# A minibinder for PQQ synthesis protein B, one substitution at a time

The target was coenzyme PQQ synthesis protein B from Gammaproteobacteria.

Target sequence: MPLKSEAPPYSPHRHNTVPGDNVGIRVEDTRTGKNVFYAPGLGVVEDHVLEFMRNADVVLVDGTVWTDDEMSKEGISDKRAQEMGHINQSEEGGTISFLNSMERPRKILIHINNTNPILNEESAERQVLNNAGIELAYDGMDIEL

Starting design, a 63-residue minibinder: MLEVTVFRDGIITFLVDDDETVVIRSKDGRERIEVSEDENGRMRVRILRNDPDENFELFAEPN

Modelled complex:
Amino acid sequence: MPLKSEAPPYSPHRHNTVPGDNVGIRVEDTRTGKNVFYAPGLGVVEDHVLEFMRNADVVLVDGTVWTDDEMSKEGISDKRAQEMGHINQSEEGGTISFLNSMERPRKILIHINNTNPILNEESAERQVLNNAGIELAYDGMDIEL
Amino acid sequence: MLEVTVFRDGIITFLVDDDETVVIRSKDGRERIEVSEDENGRMRVRILRNDPDENFELFAEPN
């Protein structure tokens, strides 16, 4: 049953994100088996999601915040990122930790808040990503598989 | 042909014709991912953003 256009993660839940509500989208070229895995809002990273990421050619992973309290430190929100369905990059169990365990995929952070220090090319936080081989998405980024 | 699999509370899989584009939009509408096949049959992924207002507080809202 072919379908086109937007994928379901645009549907807001009645409650904040809870474990088990993580959404992932895999797009695979049926002729080559090459695939991209899109994980835009990971509140909790479950083992089956990690397996899909490990087996992808490209992973597009939630890069919203560097630390869980980033928005509260910047005075933008009194909520932690996890309460809003976003795992942070830098803390224990965060995005960098699980991406560093993977060898196959090209790793790209998407949906990066303006508060995130990784947007500054000269920041120490950006250097952590550079050293880990994790890229940042930018407007118009074009990836060919 | 692209095969899209959505993992949410179950698994939904569907096929997308060669001349069609899969569009995945972020919840806040500021980012979209477009996946298509180019004229040589290779998968192409594009990441597109709206430029934020210099003064707005986009990132205070839940996603």
């Amino acid at each position: 049953m072919p379908l086109k256009s937007e994928a379901p993660p645009y549907s807001p839940h009645r409650h904040n994100t809870v474990p088990g509500d993580n959404v992932g989208i895999r797009v695979e070229d049926t002729r080559t088996g090459k695939n991209v895995f899109y994980a835009p809002g990971l509140g909790v990273v479950e083992d089956h999601v990690l397996e899909f990421m490990r087996n992808a050619d490209v992973v597009l992973v939630d890069g919203t915040v560097w630390t869980d309290d980033e928005m509260s430190k910047e005075g933008i929100s009194d909520k932690r990122a996890q309460e809003m369905g976003h795992i942070n990059q830098s803390e224990e169990g965060g995005t960098i930790s699980f991406l560093n365990s993977m060898e196959r995929p090209r790793k790209i952070l998407i949906h990066i808040n303006n508060t995130n220090p990784i947007l500054n090319e000269e920041s120490a936080e950006r250097q952590v990503l550079n050293n880990a081989g994790i890229e940042l998405a930018y407007d118009g980024m074009d990836i060919e598989l | 042909m692209l095969e899209v699999t959505v993992f949410r509370d179950g698994i939904i899989t569907f096929l997308v014709d060669d001349d069609e584009t899969v569009v995945i939009r972020s919840k806040d509408g500021r980012e979209r991912i477009e996946v298509s096949e180019d004229e040589n049959g290779r998968m192409r992924v594009r990441i597109l953003r709206n430029d934020p207002d210099e003064n707005f507080e986009l990132f205070a809202e839940p996603n």

All structures and outcomes were computed, not measured, with each substitution judged from its predicted interface.

The starting binder paired with two target strands through backbone hydrogen bonds. Its first strand ran along target Gly24 to Glu28, and its fifth along target Gly140 to Leu145. Between them, binder Val22, Ile24, Ile33 and Val35 covered a hydrophobic surface formed by target Ile25, Val27, Tyr38 and Leu60. Each round changed one binder residue in the reference, the best design up to that point.

## Round 1: Arg8→Ser

Binder Arg8, in the loop after the first strand, rested against target Val23. With serine the design scored above the start and became the reference.

Ser8 only grazed Val23, but elsewhere binder Glu20, Phe59 and Pro62 gained contacts with target His13, Ile76 and Met84, respectively. A smaller loop residue may have let other parts of the binder settle closer.

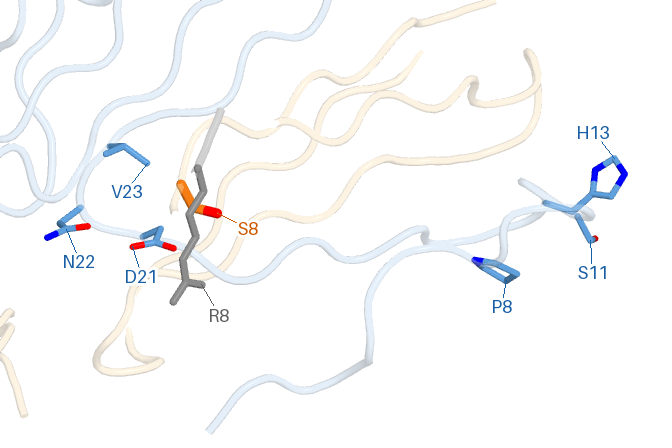
Arg8→Ser, with the old side chain gray, the new one orange, and target residues including Asp21, Asn22 and Val23 blue. Here and below, any dashes link polar atoms that lie close in one sampled model; the description keeps to bonds found in a majority of the models.

## Round 2: Ile47→Arg

In the fifth strand, binder Ile47 lay against target Ala137 and Met141 and paired with the backbone of Gly140 and Met141. The arginine variant was predicted to bind more weakly.

Arg47 kept the pairing and hydrogen-bonded to the backbone of target Tyr138, but the Met141 packing disappeared and the binder shifted. A charged side chain probably suited this nonpolar patch poorly.

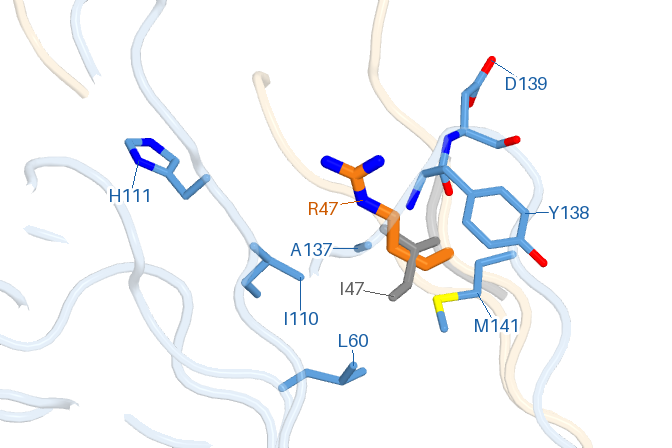
Ile47→Arg among target Ile110, Ala137, Tyr138 and Met141.

## Round 3: Phe59→Arg

Binder Phe59, in the sixth strand, touched target Ile76. Arginine scored about level with the reference and was not kept.

The binder moved, leaving Arg59 without a lasting partner. The ring's contact with Ile76 apparently contributed little in this design.

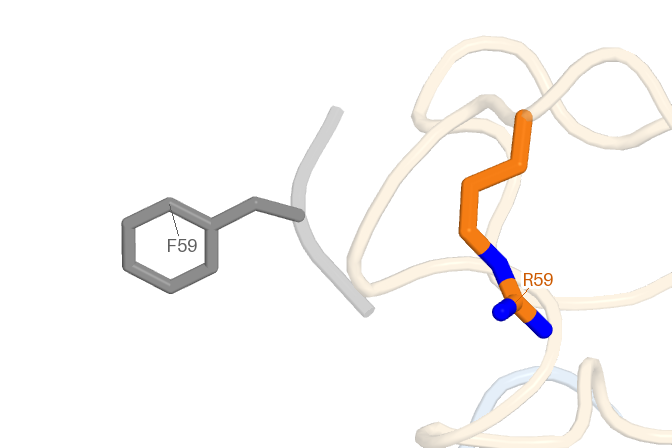
Phe59→Arg, with the old binder laid onto the new pose and no target residue near enough to draw.

## Round 4: Asp53→Gly

Binder Asp53 sat in the loop before the sixth strand, with no consistent target contact. Glycine was computed to be favorable and joined Ser8 in the reference.

Gly53 only brushed target His111, but the binder repositioned. Its Glu31 now hydrogen-bonded to target Tyr38, and its Asn50 to the backbone of target His111 and Ala137, while its third strand lost backbone bonds to target Asn16 and Gly20. Glycine's backbone freedom may have permitted the rearrangement.

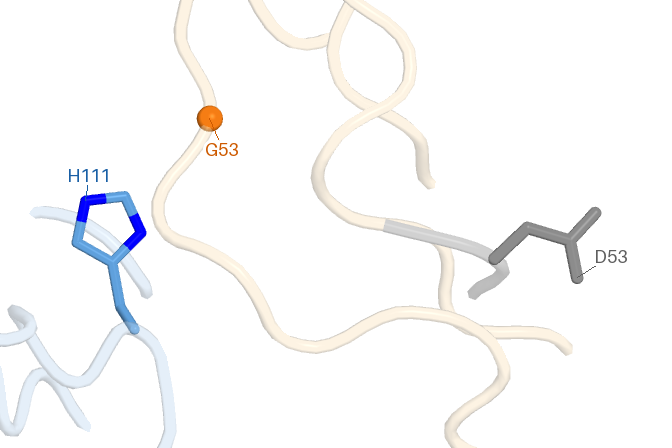
Asp53→Gly near target His111, with the old binder laid onto the new pose.

## Round 5: Asp51→Arg

Binder Asp51, in the same loop, also had no regular partner on the target. Arginine made a poorer predicted binder.

Arg51 found no partner either. Binder Lys27 gained a salt bridge to target Asp21, but the Glu31 and Asn50 hydrogen bonds from round 4 were lost, suggesting an indirect effect through loop shape.

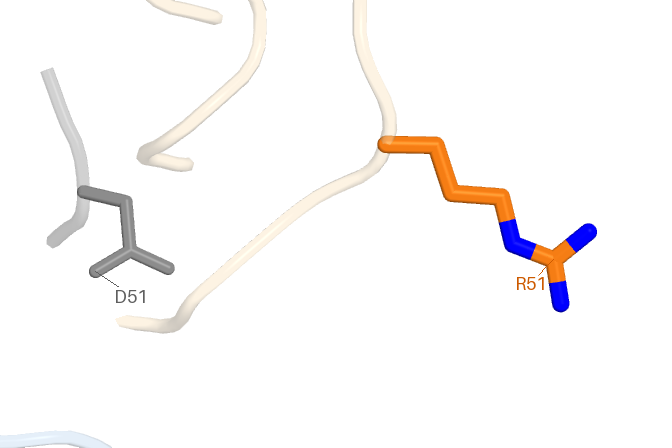
Asp51→Arg, with the old binder overlaid on the new pose and no target residue in drawing range.

## Round 6: Phe59→Ile

In the current reference, binder Phe59 leaned on target His15. The isoleucine variant scored below it.

Ile59 still met His15, so the contacts did not explain the drop. A flat ring may fit histidine better, although phenylalanine had been dispensable in the earlier pose.

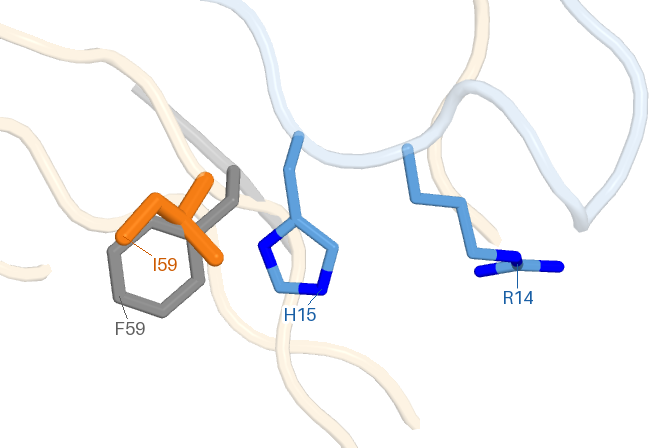
Phe59→Ile beside target Arg14 and His15.

## Round 7: Arg42→Asn

Binder Arg42, in the fifth strand, formed a salt bridge with target Glu144. Replacing it with asparagine was expected to hurt.

Short, neutral Asn42 made only glancing contact with target Leu145, and the binder shifted, losing the round 4 hydrogen bonds. Removal of the charge pair was a likely cause.

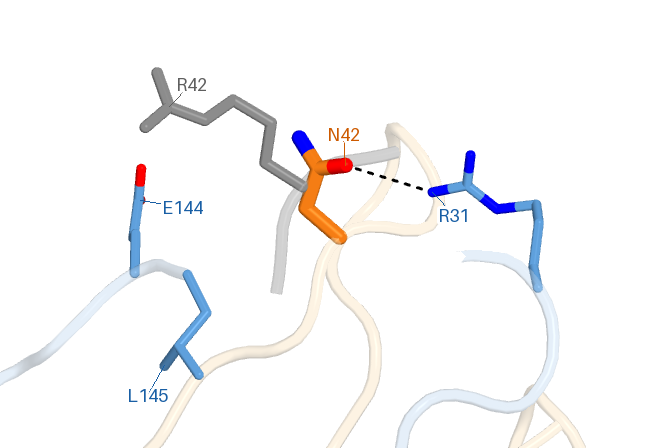
Arg42→Asn with target Arg31, Glu144 and Leu145.

## Round 8: Glu20→Asn

From the third strand, binder Glu20 made a salt bridge to target Arg14. With asparagine, the design was predicted to bind far more weakly.

Asn20 held no stable contact, the pose changed, and the salt bridge from binder Glu37 to target Arg31 also broke. The acid may have helped fix the binder's orientation.

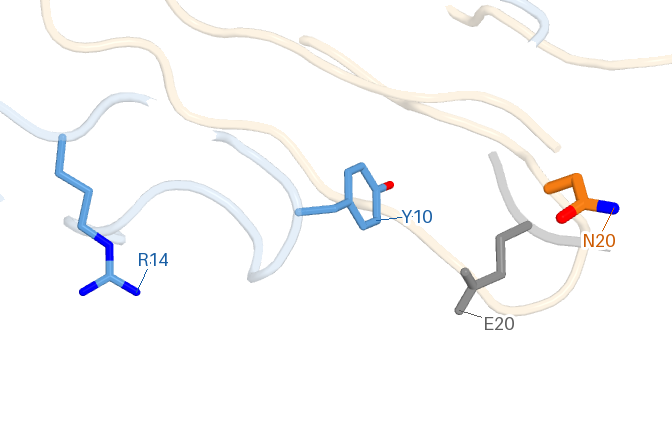
Glu20→Asn near target Tyr10 and Arg14.

## Round 9: Gly53→Asn

Binder Gly53 lay just within reach of target His111. Asparagine at this loop position was computed to be unfavorable.

Asn53 had no persistent contact, and the binder moved out of its round 4 hydrogen bonds. Both aspartate and neutral asparagine trailed glycine, which pointed to flexibility or small size more than charge.

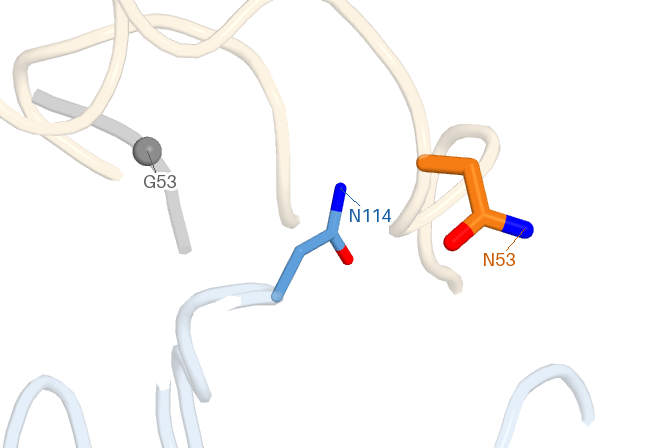
Gly53→Asn near target Asn114, with the old binder laid onto the new pose.

## Round 10: Glu3→Arg

Binder Glu3, in the first strand, paired with the backbone of target Glu28, placing two acids close together. The arginine variant scored far below the reference.

It could not be placed reliably on the target, so its contacts gave no explanation. One possibility was that repulsion from nearby target Arg26 outweighed any attraction to Glu28.

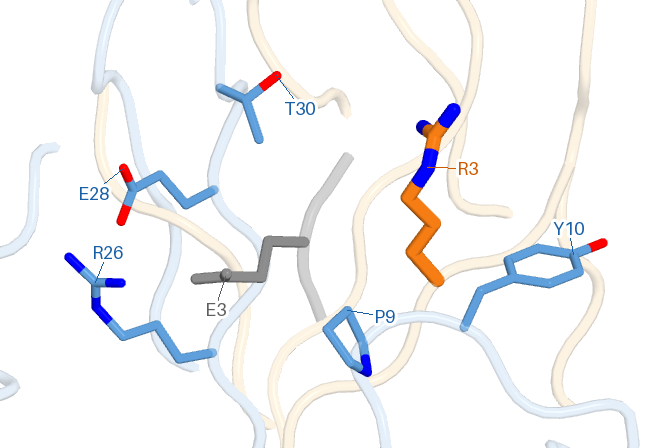
Glu3→Arg, with the variant laid onto the earlier design's pose beside target Tyr10, Arg26 and Glu28.

## Round 11: Glu57→Phe

Binder Glu57, in the sixth strand, hydrogen-bonded to target His15. Phenylalanine gave a poorer predicted binder.

In a shifted pose, Phe57 lay against target Tyr138 and paired with the backbone of Ile112, and the round 4 hydrogen bonds were gone. The ring may have drawn its strand toward another patch at the expense of the existing fit.

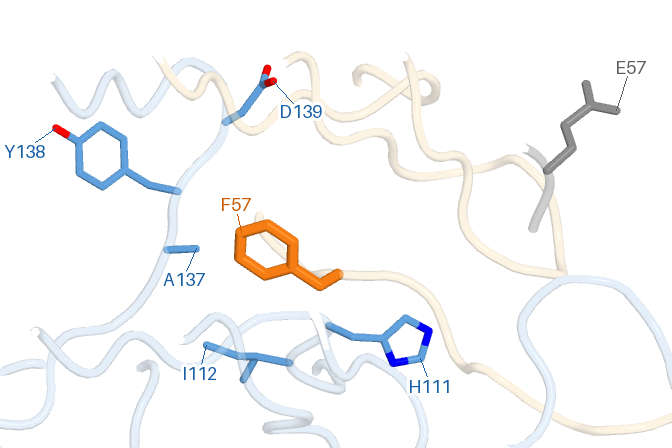
Glu57→Phe near target Ile112 and Tyr138, with the old binder overlaid on the new pose.

## Round 12: Asn50→Ile

At the end of the fifth strand, binder Asn50 touched target Ala137 and hydrogen-bonded to the backbone there and at His111. Its own backbone bonded to target Asp139. Isoleucine left predicted binding essentially unchanged, and Asn50 stayed.

Ile50 kept the Asp139 bond and nestled against target Ala137 and Tyr138. Nonpolar packing seemed to make up for the lost side-chain hydrogen bonds.

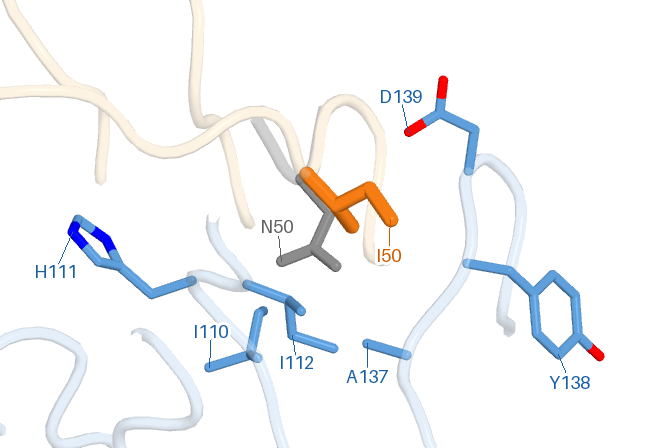
Asn50→Ile among target His111, Ala137, Tyr138 and Asp139.

## Round 13: Glu20→Phe

Binder Glu20, the salt-bridge partner of target Arg14, was next changed to phenylalanine. The variant scored below the reference.

Phe20 settled against target Pro12, while binder Asn50 lost its hold on target His111 and Ala137. The ring's packing may have partly offset the missing charge, which would fit a smaller penalty than asparagine's.

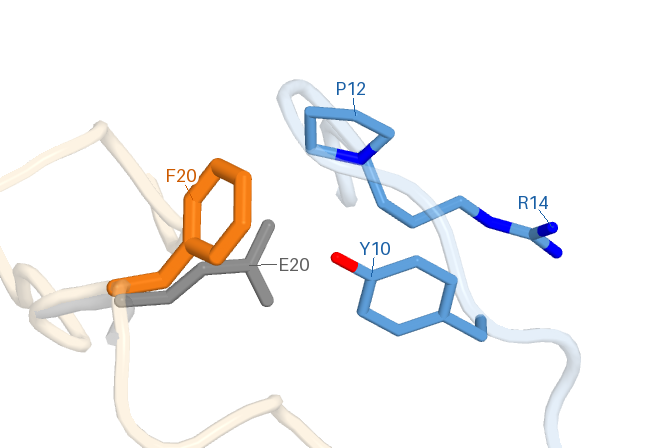
Glu20→Phe with target Tyr10, Pro12 and Arg14.

## Round 14: Pro52→Asp

The binder's loop residue Pro52 sat against target His111 and Ile112. Aspartate was predicted to weaken binding.

Asp52 did not stay in contact, and binder Glu31 and Asn50 lost their bonds to target Tyr38 and His111, respectively. Proline probably supplied both a nonpolar surface and a useful constraint on the loop.

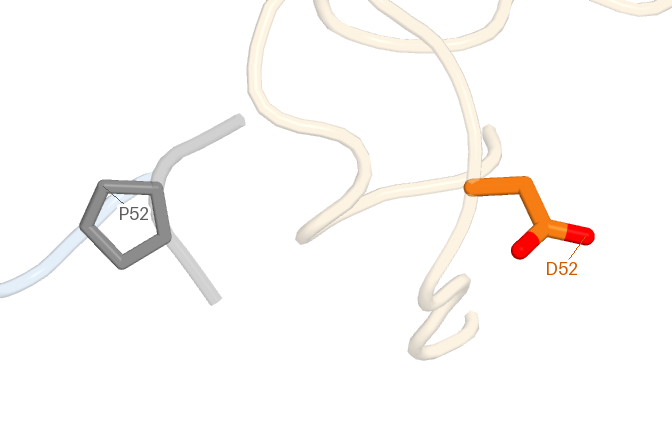
Pro52→Asp, with the old binder laid onto the new pose and no target residue close enough to show.

## Round 15: Glu37→Val

Binder Glu37, in the fourth strand, formed a salt bridge with target Arg31 while lying near acidic Asp29. Valine was computed to be unfavorable.

Val37 scarcely reached either residue. The salt bridge was apparently worth more than relief from the neighboring negative charge.

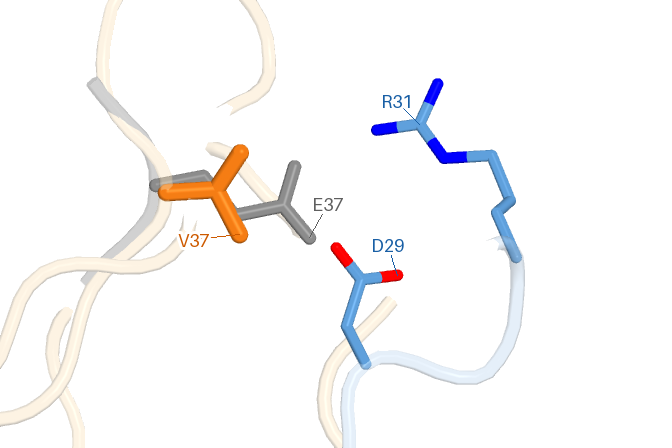
Glu37→Val beside target Asp29 and Arg31.

## Round 16: Phe56→Asp

In the sixth strand, binder Phe56 paired with the backbone of target Val18 and pressed against Pro40 and His111. The aspartate variant was a far poorer predicted binder.

The pose shifted, and Asp56 was left skimming target Asn114 with none of those contacts. A small acid likely could not replace the broad hydrophobic face anchoring this strand.

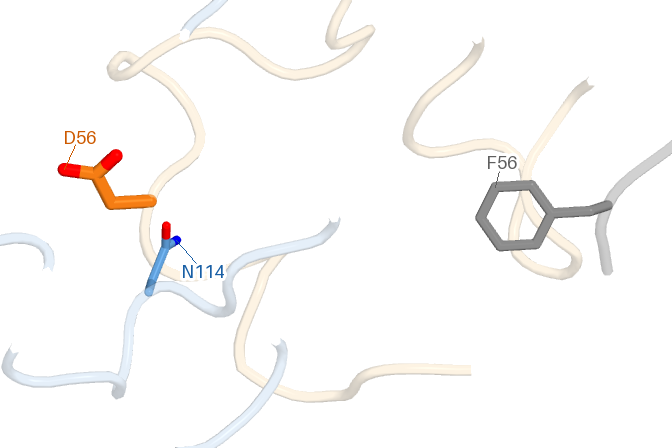
Phe56→Asp near target Asn114, with the old binder overlaid on the new pose.

## Round 17: Leu58→Ala

Binder Leu58, further along that strand, touched target Ile25 and paired with the backbone of Asn16. Shortening it to alanine was expected to hurt.

Ala58 lost both interactions, and the binder moved. A methyl group was probably too small to reach Ile25 and hold the strand in place.

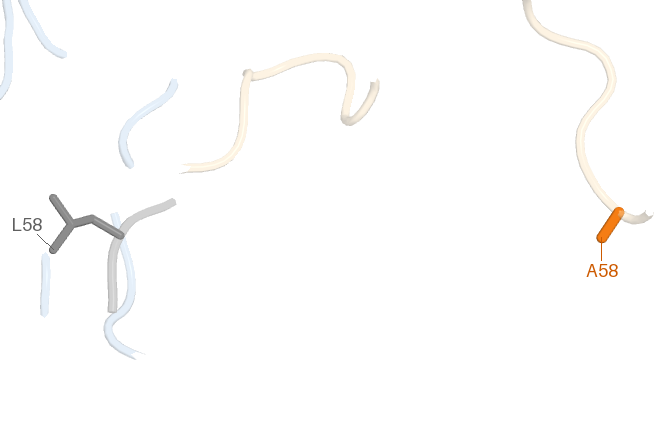
Leu58→Ala, with the old binder laid onto the new pose and no target residue within drawing distance.

## Round 18: Leu58→Val

Binder Leu58, with its contacts to target Ile25 and Asn16, was then changed to valine. This design was predicted to bind more tightly and became the reference.

Val58 preserved both interactions, so the contacts alone did not account for the gain. Valine's β-branched shape favors strands, and it may have steadied this one while retaining the reach that alanine lacked.

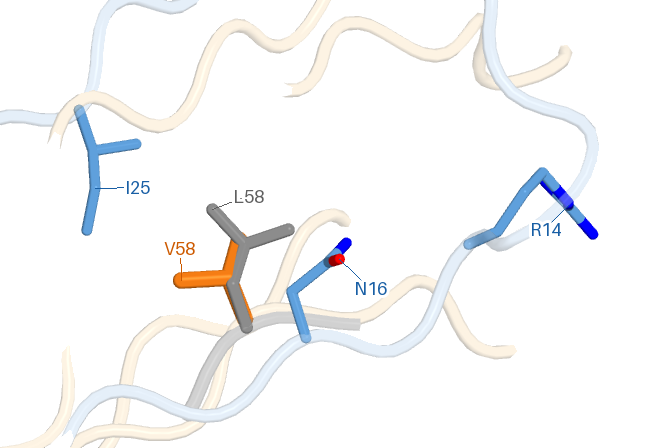
Leu58→Val with target Arg14, Asn16 and Ile25.

## Round 19: Phe7→Arg

Binder Phe7, in the first strand, paired with the backbone of target Gly24 and packed against that residue, Phe37 and Phe52. Arginine scored far below the reference.

Arg7 paired with target Arg26 instead, and binder Glu3 took over the bonds to target Thr30 from binder Met1. The strand had slipped by two residues, suggesting that the aromatic contact helped set its register.

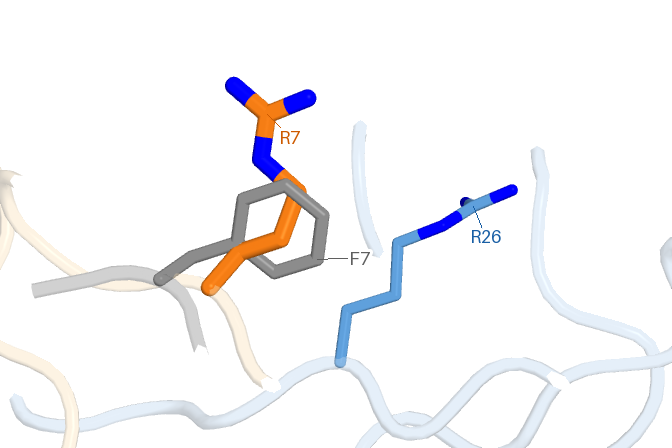
Phe7→Arg beside target Arg26, with the old binder laid onto the new pose.

## The final design

The best design came from round 18 and carried Arg8→Ser, Asp53→Gly and Leu58→Val. It scored far above the start, and its interface was predicted with confidence.

Final sequence: MLEVTVFSDGIITFLVDDDETVVIRSKDGRERIEVSEDENGRMRVRILRNDPGENFEVFAEPN

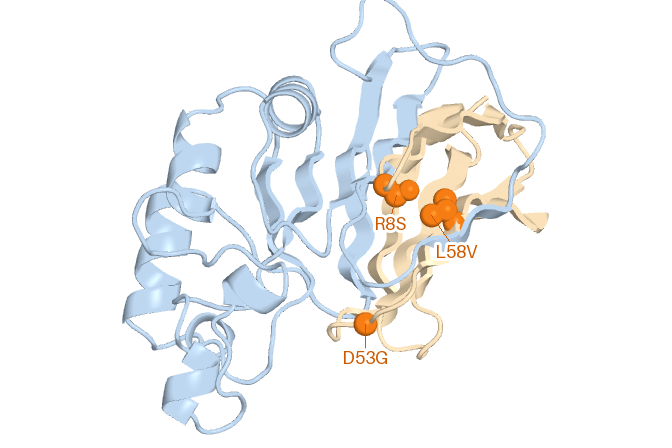
The final complex, with the target pale blue, the binder pale orange and the side chains that differ from the start as orange spheres.

## What this target wants from a binder

The predictions favored backbone pairing along the binder's first, fifth and sixth strands, supported by hydrophobic side chains. They preferred aromatic rings at binder position 7, against target Phe37 and Phe52, and at position 56, against target Val23, Tyr38 and Pro40 in the final model. Branched aliphatic residues suited binder position 47, on target Met141, and position 58, on target Ile25, where valine did best.

Around this core, the models favored complementary charges: binder Glu20 for target Arg14 and binder Glu37 for target Arg31. They also favored keeping binder Glu3, which bridged to target Arg26 in the final model, and binder Arg42, although its bridge to target Glu144 was absent there. In the binder's loops, they preferred serine at 8, aspartate at 51, proline at 52 and glycine at 53. Binder position 50 accepted either hydrogen bonding or nonpolar packing.

The predictions argued against putting charges at the hydrophobic anchors, trimming binder position 58 to alanine, or replacing an acid merely because another acid lay nearby. New contacts alone were a poor guide, since many lower-scoring variants gained some while losing others.